Scientist: The target is a DUF1367 domain-containing protein from Burkholderiales, possibly just one domain of it, and the binder is a 70-residue minibinder.

Target sequence: MTRIALRKDETGKLAGLTEADRRAFQRFKRKLENLPFGATITFEHRFPRSGKFHRLHFAMLGVVFDNQEQFTDPEDLRKWIEVGAGHCQLVPGPDGKPVALPKSVAYDSLDDAEFYEHHIKVLAFLRSRRATRFLWPAVDDEAAAAAVEGILQEFGA

Starting binder: MSRRVRYIFVFLVEKDGRKMIEVIEIKAYESDDVDELQERALREAKEKLKERGFKDYEIRLVYRRRVILD

Predicted starting complex, target first:
């Protein structure tokens, strides 16, 4: 699969990011011009999210991971949080009952506003009694809530 | 007249780029001096860290919560 990185230039037009991307984009555009009537193409695209806010969000999840023992793999914690925050899809399970799966591609497909809305839902989920009781089952509700607030407030929450 | 309360102090402990929390609970009365209770909580947090062999860390209060027991 050929990847072409594009950048919107000062005139509002898309151009290849590197010289190689420019040549690849020119070749792609010529292929489009030469498509016969009724022909179809498929392509895949991604829009990058804000790097600074993205790093803040995942740094926050990292501190949550470092201060709990229910998960030994940070990706498992991240997926659990995504489902709890509602960033998931329902699919039929093997028994026909709905199962929530995290949208693992969604971070690459979310724009800045959608990612911010997701971040807010993650904060709400992490503050929930369901989440705090699961992450810190050995402490009472008030101590678990305080621990979460201590972590989240370091990241502007 | 003064209600019984529980203070929950959350300290952030930073060492070598890693961040950890220490949670200290102190039972007190609503009329007690919270600044004095906070200094007690900080000492307790430092003692717990010392028992675990921690050295050369930064520690600060990041959250405090009061829970009324009556």
């Amino acid at each position: 699969m050929t990847r072409i990185a594009l950048r919107k230039d000062e005139t509002g037009k898309l151009a290849g990011l590197t010289e190689a991307d420019r040549r690849a984009f020119q070749r792609f555009k010529r292929k489009l011009e030469n498509l016969p009537f009724g022909a179809t193409i498929t392509f895949e695209h991604r829009f990058p999210r804000s790097g600074k806010f993205h790093r803040l969000h995942f740094a926050m999840l990292g501190v949550v991971f470092d201060n709990q023992e229910q998960f030994t793999d940070p990706e498992d914690l991240r997926k659990w949080i995504e489902v709890g925050a509602g960033h998931c899809q329902l699919v039929p399970g093997p028994d026909g009952k709905p199962v929530a799966l995290p949208k693992s591609v969604a971070y690459d497909s979310l724009d800045d506003a959608e990612f911010y809305e997701h971040h807010i839902k993650v904060l709400a989920f992490l503050r929930s009694r369901r989440a705090t009781r699961f992450l810190w089952p050995a402490v009472d509700d008030e101590a678990a809530a305080a621990a979460v607030e201590g972590i989240l407030q370091e990241f502007g929450a | 007249m003064s209600r019984r309360v529980r203070y929950i102090f959350v300290f952030l402990v930073e060492k070598d780029g890693r961040k950890m929390i220490e949670v200290i609970e102190i039972k007190a009365y609503e009329s007690d001096d919270v600044d004095e209770l906070q200094e007690r909580a900080l000492r307790e947090a430092k003692e717990k860290l010392k028992e675990r062999g921690f050295k050369d860390y930064e520690i600060r209060l990041v959250y405090r919560r009061r829970v009324i027991l009556d």

Where is the site?

Colleague: Three binder strands face a mostly helical surface, including target Val63 and Asn67, the stretch from Glu142 to Phe155, and Asp140 in a loop. All structures and binding changes here are computed, and none is confirmed by measurement.

Scientist: Quick sanity check on L12M: predicted gain, loss, or wash?

Colleague: A large gain, so this variant becomes the parent. On the binder's first strand, methionine lies against target Glu154, as leucine does. Binder Lys19 gains contact and a salt bridge with that glutamate, while binder Val62 loses touch with it. The flexible, unbranched methionine may leave room for the charges to pair.

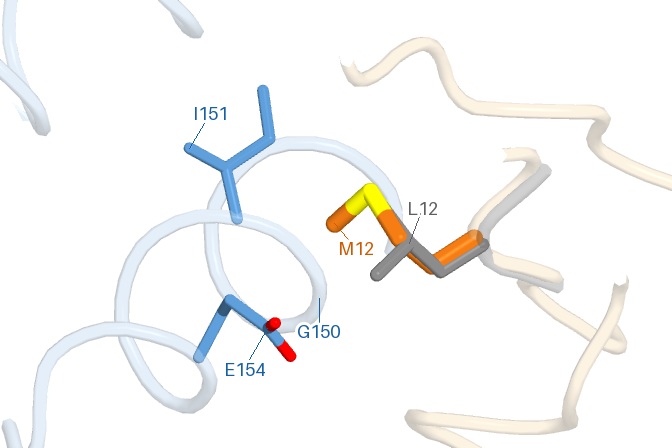
L12M near target Gly150, Ile151 and Glu154, with the old side chain gray, the new one orange and target residues blue. Throughout, dashed lines are the polar contacts of just the one model drawn; some don't hold up in repeat predictions, and the text doesn't count them.

Scientist: Judge the V23A variant: does predicted binding drop?

Colleague: No, it holds steady, and the parent stays. Binder Val23, on the second strand, only grazes target Ala147, and alanine makes no lasting contact. There seems little to lose.

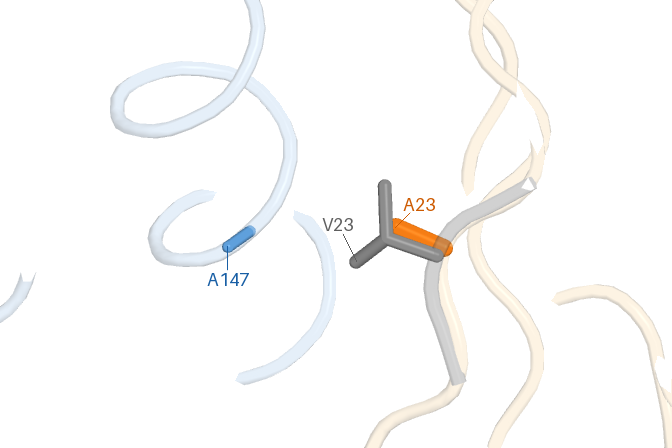
V23A beside target Ala147.

Scientist: Would ordering R65K give me a better binder than I have now?

Colleague: No, an equivalent one is predicted, so we keep arginine. Either residue at this third-strand position forms a salt bridge with target Glu142, which suggests that positive charge is what counts in this parent.

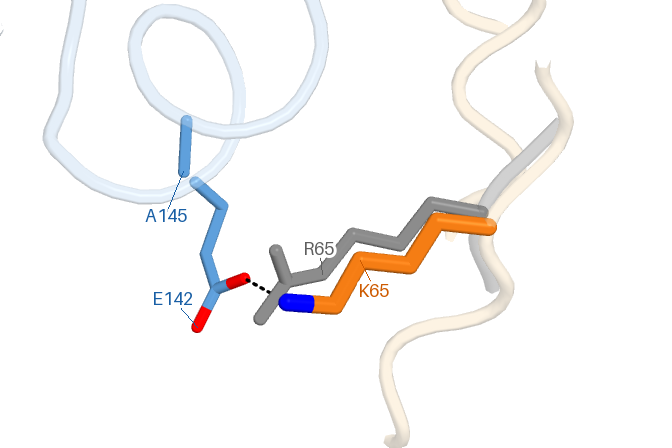
R65K near target Glu142 and Ala145.

Scientist: Is I8V a gain, a loss, or a wash?

Colleague: A large predicted loss. Binder Ile8, on the first strand, rests against target Glu142, Ala143 and Ala146, and with valine the complex cannot be modelled reliably. Alanines offer little side chain to meet, so the binder may need isoleucine's extra reach.

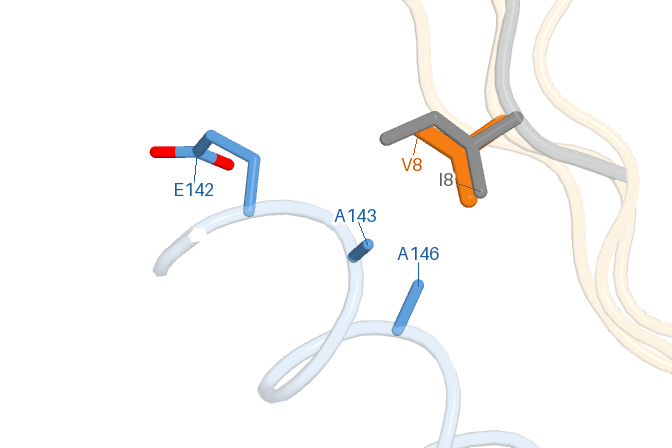
I8V facing target Glu142, Ala143 and Ala146.

Scientist: Judge I8V+K19L: does predicted binding drop?

Colleague: Yes, steeply, again with no dependable placement. Binder Lys19, on the second strand, touches target Val63, hydrogen-bonds through its backbone to Asn67 and pairs with Glu154. Leucine cannot supply the charge, but I8V alone already does heavy damage, so K19L's share is unknown.

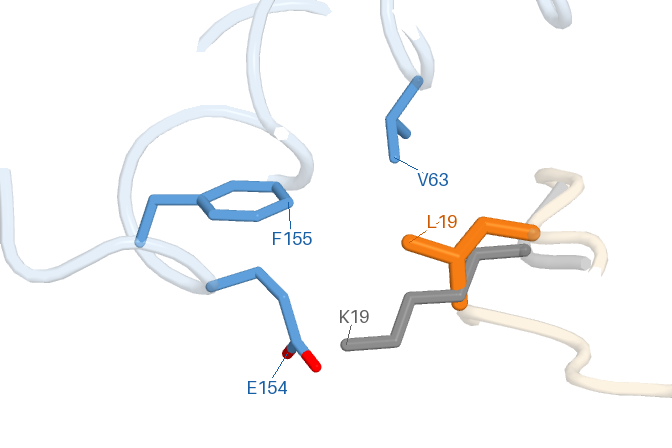
K19L, laid onto the parent's pose, near target Val63, Glu154 and Phe155.

Scientist: Would I21N give me a better binder?

Colleague: No, a much worse one by prediction. Binder Ile21, on the second strand, nestles against target Asn67, Ala147 and Ile151, with a backbone hydrogen bond to Asn67. The variant's binding position is uncertain. A polar amide probably suits this largely nonpolar patch poorly.

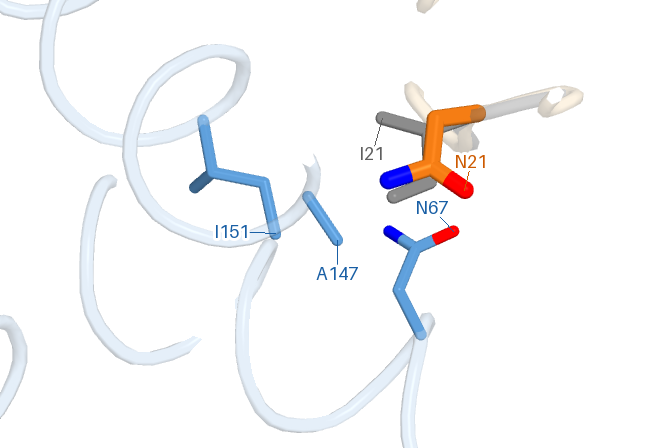
I21N, laid onto the parent's pose, near target Asn67, Ala147 and Ile151.

Scientist: Quick check on V62S+Y63H: predicted gain, loss, or wash?

Colleague: Gain, and this is the new parent. Both replacements are on the third strand. Ser62 keeps valine's contact with target Gly150 and adds a hydrogen bond to its backbone, which glycine leaves accessible. His63 retains tyrosine's contacts with target Ala146 and Glu149 but not Gln153. Binder Arg65 now also reaches target Ala145 and Ala146, while binder Lys19 loses its packing with Glu154 but keeps the salt bridge. Neither replacement can take the credit alone.

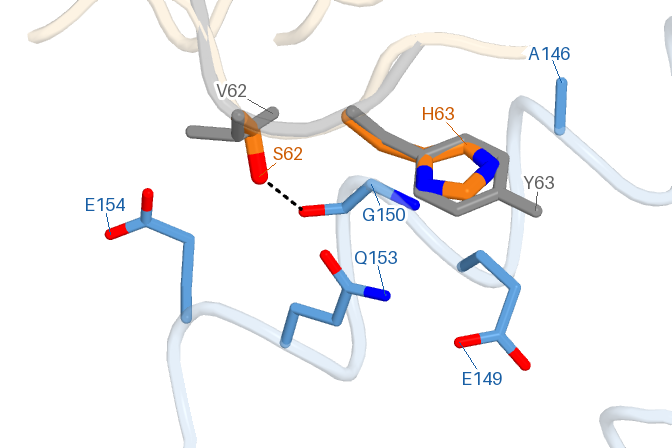
V62S+Y63H along target Ala146, Glu149, Gly150, Gln153 and Glu154.

Scientist: Does predicted binding drop with R60Y?

Colleague: No, it holds steady, and Arg60 stays. On the third strand, tyrosine trades arginine's salt bridge with target Glu154 for a hydrogen bond and packing. Binder Lys19 regains its packing there, but binder Glu14 comes near the same negative charge. These effects may cancel.

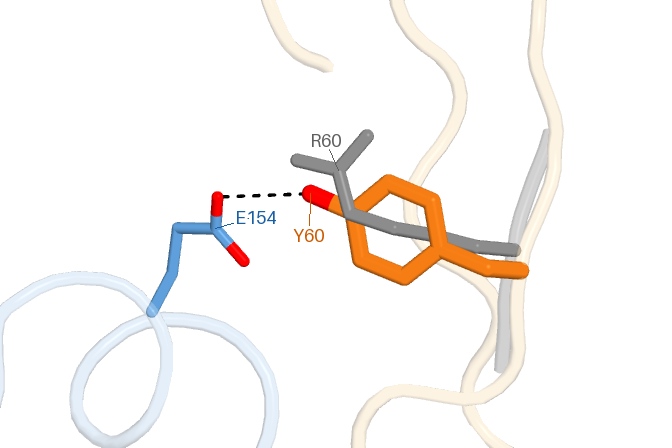
R60Y beside target Glu154.

Scientist: Would ordering K19T give me a better binder?

Colleague: No, a worse one is expected. Threonine keeps the contact with target Val63 and the backbone bond to Asn67, but it is short and neutral, and the salt bridge to Glu154 disappears. That likely explains the cost.

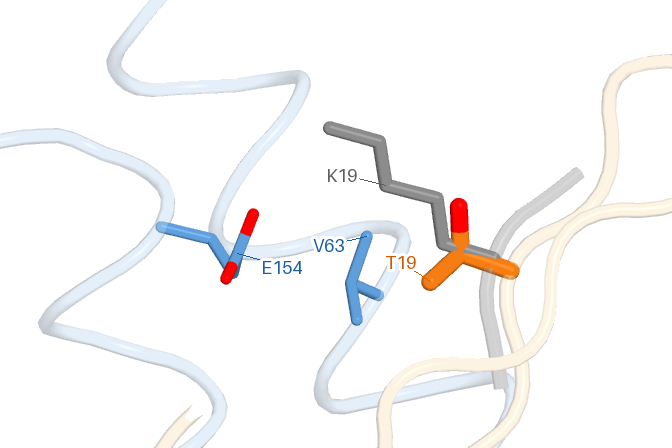
K19T near target Val63 and Glu154.

Scientist: R6I: gain, loss, or wash?

Colleague: A large predicted loss. Binder Arg6, on the first strand, forms a salt bridge with Asp140 in the target's loop. Isoleucine makes no persistent contact, so this end of the interface appears to lose an anchor.

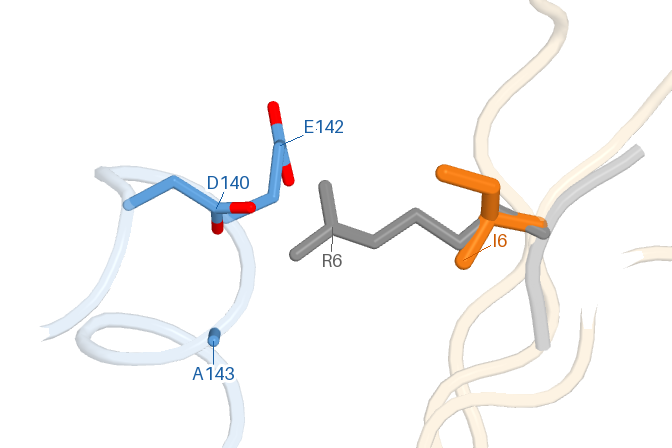
R6I near target Asp140, Glu142 and Ala143.

Scientist: Judge M12K: does predicted binding drop?

Colleague: Yes, sharply. Binder Met12 lies against target Glu154, so lysine might look attractive, yet the variant has no trustworthy pose. Perhaps this spot needs a nonpolar residue, with binder Lys19 and Arg60 already serving that glutamate.

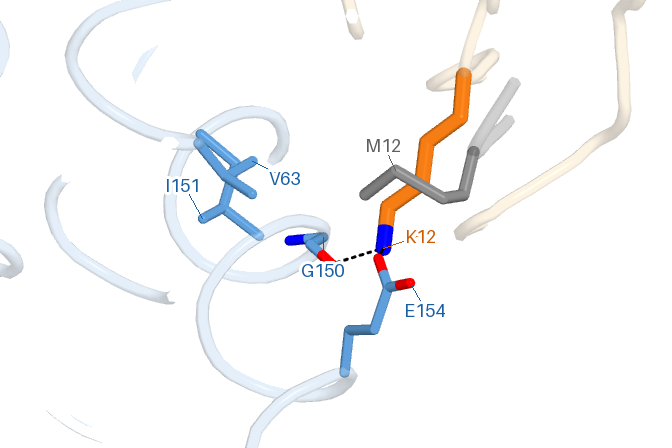
M12K near target Val63, Gly150, Ile151 and Glu154.

Scientist: Would R65E give me a better binder?

Colleague: No, a worse one in the predictions. Binder Arg65 pairs with target Glu142 and covers Ala145 and Ala146, whereas glutamate merely brushes Ala146. Binder Arg6 picks up Glu142, and binder Val10 and His63 reach target Ala147 and Gln153 respectively. That apparently cannot offset putting a negative charge by an acidic surface.

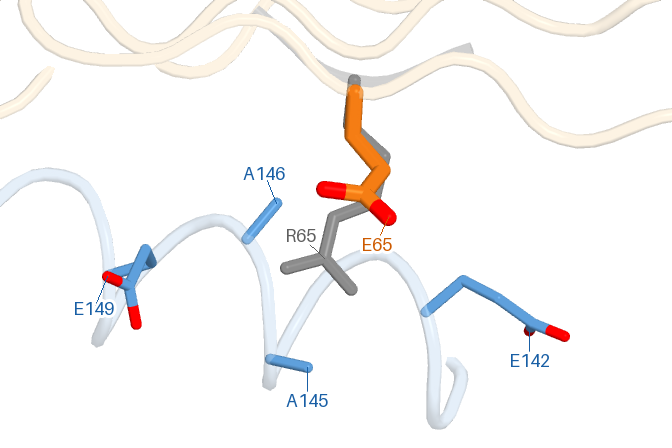
R65E near target Glu142, Ala145, Ala146 and Glu149.

Scientist: Sanity check on V23L: predicted gain, loss, or wash?

Colleague: Gain, and it joins the parent. Where valine hardly reaches target Ala147, leucine settles against both Ala143 and Ala147. Since shortening this side chain changes little and lengthening it helps, valine probably leaves a nonpolar gap unfilled.

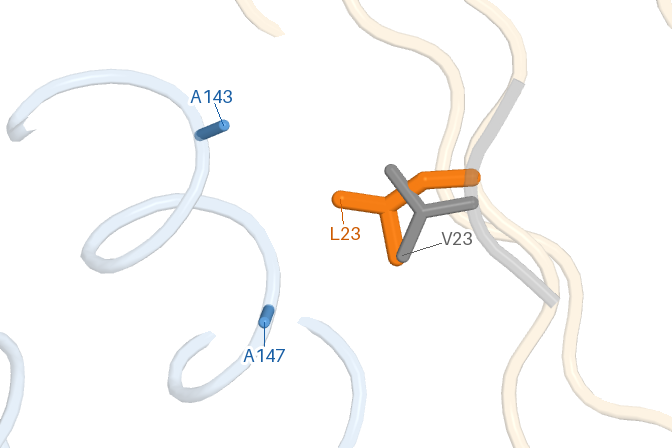
V23L facing target Ala143 and Ala147.

Scientist: Judge R65Y: does predicted binding drop?

Colleague: Yes, a long way. Tyrosine still touches target Glu142 and Ala146 but gives up Ala145 and the salt bridge, although binder Arg6 again pairs with Glu142. Lost charge probably contributes, but the contacts don't explain why the drop is so large.

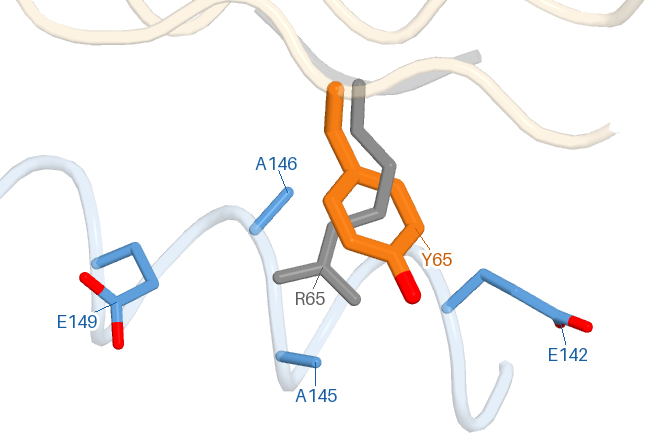
R65Y near target Glu142, Ala145, Ala146 and Glu149.

Scientist: Would ordering R6M give me a better binder?

Colleague: No, a worse one is predicted. Methionine, like isoleucine, loses the salt bridge to target Asp140 and finds no stable partner. Binder Glu25 also ends up near that aspartate's like charge, and binder Leu23 slips off target Ala143. A long side chain without the charge seems insufficient.

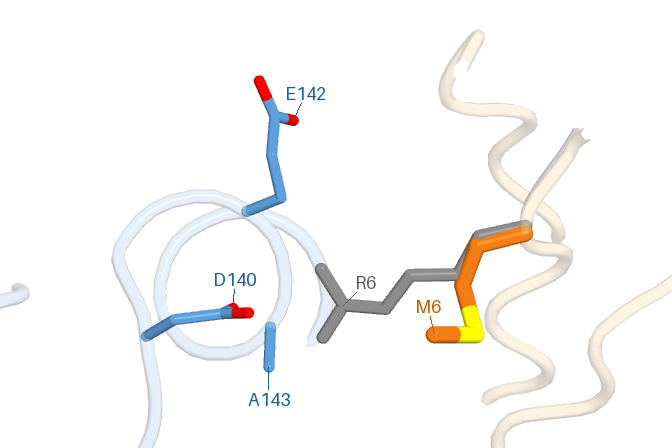
R6M near target Asp140, Glu142 and Ala143.

Scientist: I21F+R65A: gain, loss, or wash?

Colleague: A large predicted loss. Binder Phe21 keeps target Asn67 and Ile151, loses Ala147, and spreads to Val63, Gly150 and Glu154. Binder Ala65 gives up arginine's salt bridge and only skims target Ala146. New links from binder Arg6 to target Glu142 and binder Ser62 to target Glu154 don't rescue it. Losing Arg65 is a plausible cause, but the ring's own effect cannot be separated.

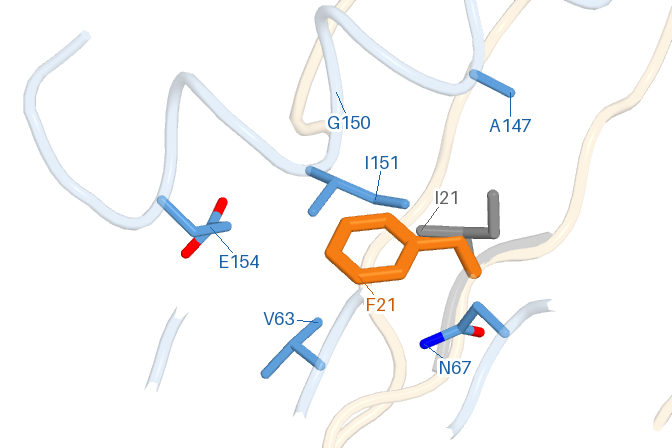
I21F among target Val63, Asn67, Ala147, Gly150, Ile151 and Glu154.

Scientist: Judge I8Y: does predicted binding drop?

Colleague: Yes, it drops. Tyrosine keeps isoleucine's contacts with target Glu142, Ala143 and Ala146 and even hydrogen-bonds to Asp140, but binder Glu25 comes close to that aspartate. Repulsion or the ring's bulk may outweigh the new bond. Taken with valine, this suggests a narrow size preference.

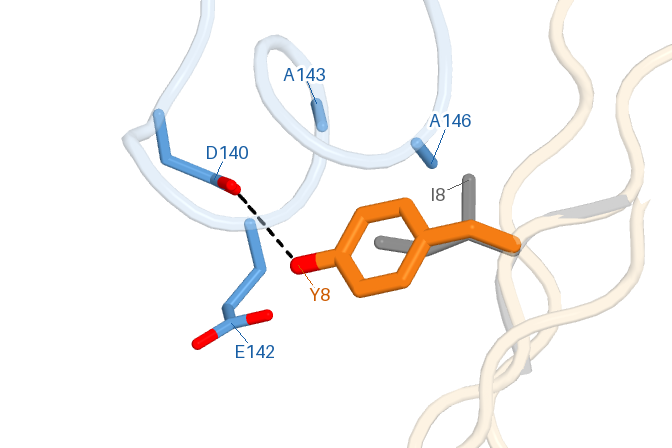
I8Y near target Asp140, Glu142, Ala143 and Ala146.

Scientist: Would H63S give me a better binder?

Colleague: No, a worse one is expected. In this parent, binder His63 lies across target Ala146 and Glu149 and hydrogen-bonds to Gln153. Serine keeps Glu149 and bonds to the backbone of Ala146, but loses Gln153, while binder Leu23 loses target Ala147. Serine is probably too small to span this stretch of helix.

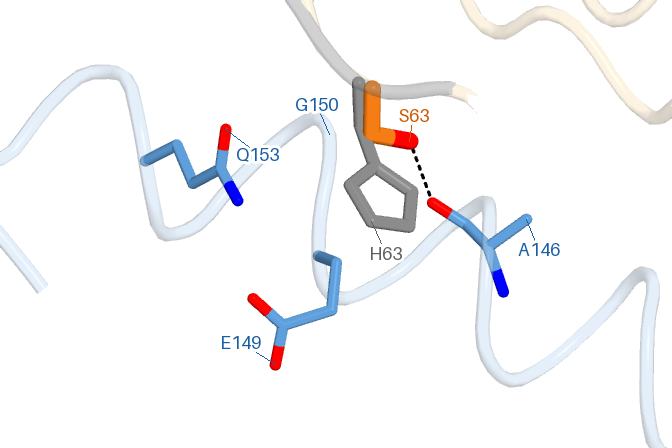
H63S along target Ala146, Glu149, Gly150 and Gln153.

Scientist: Which design comes out best overall?

Colleague: The one carrying L12M+V23L+V62S+Y63H. It is predicted to bind far better than the start, with a confidently modelled interface.

Final binder: MSRRVRYIFVFMVEKDGRKMIELIEIKAYESDDVDELQERALREAKEKLKERGFKDYEIRLSHRRRVILD

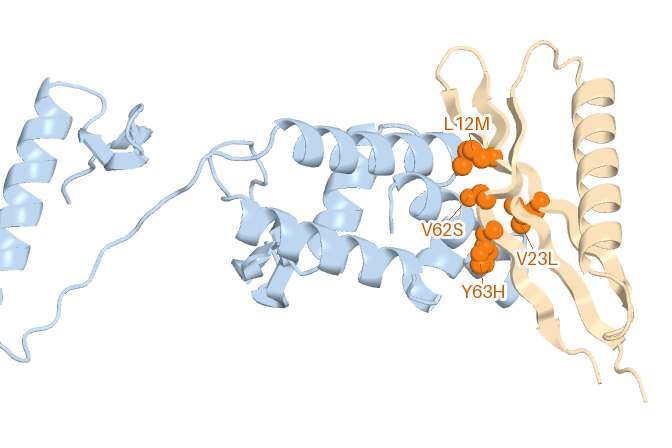
The whole final complex, with the target pale blue, the binder pale orange and side chains that differ from the start as orange spheres.

Scientist: So what does this target want from a binder?

Colleague: The predictions favor a nonpolar center with positive charges around it. Binder Ile8, Ile21 and Leu23 cover the target's Ala143, Ala146, Ala147 and Ile151 with medium-sized aliphatic side chains, and methionine is the favored residue at binder position 12. Around them, binder Arg6 pairs with target Asp140, Arg65 with Glu142, and Lys19 with Glu154. Lysine also serves at 65 in an earlier parent, and position 60 accepts arginine or tyrosine. Binder Ser62 and His63 are favored as a pair, offering hydrogen bonds to the target's Gly150 backbone and Gln153.

The predictions argue against removing the positive charge at binder position 6, 19 or 65, shrinking or enlarging Ile8, putting asparagine at 21 or lysine at 12, and trimming His63 to serine. An extra contact is not enough if it disturbs the fit or the charge pairing.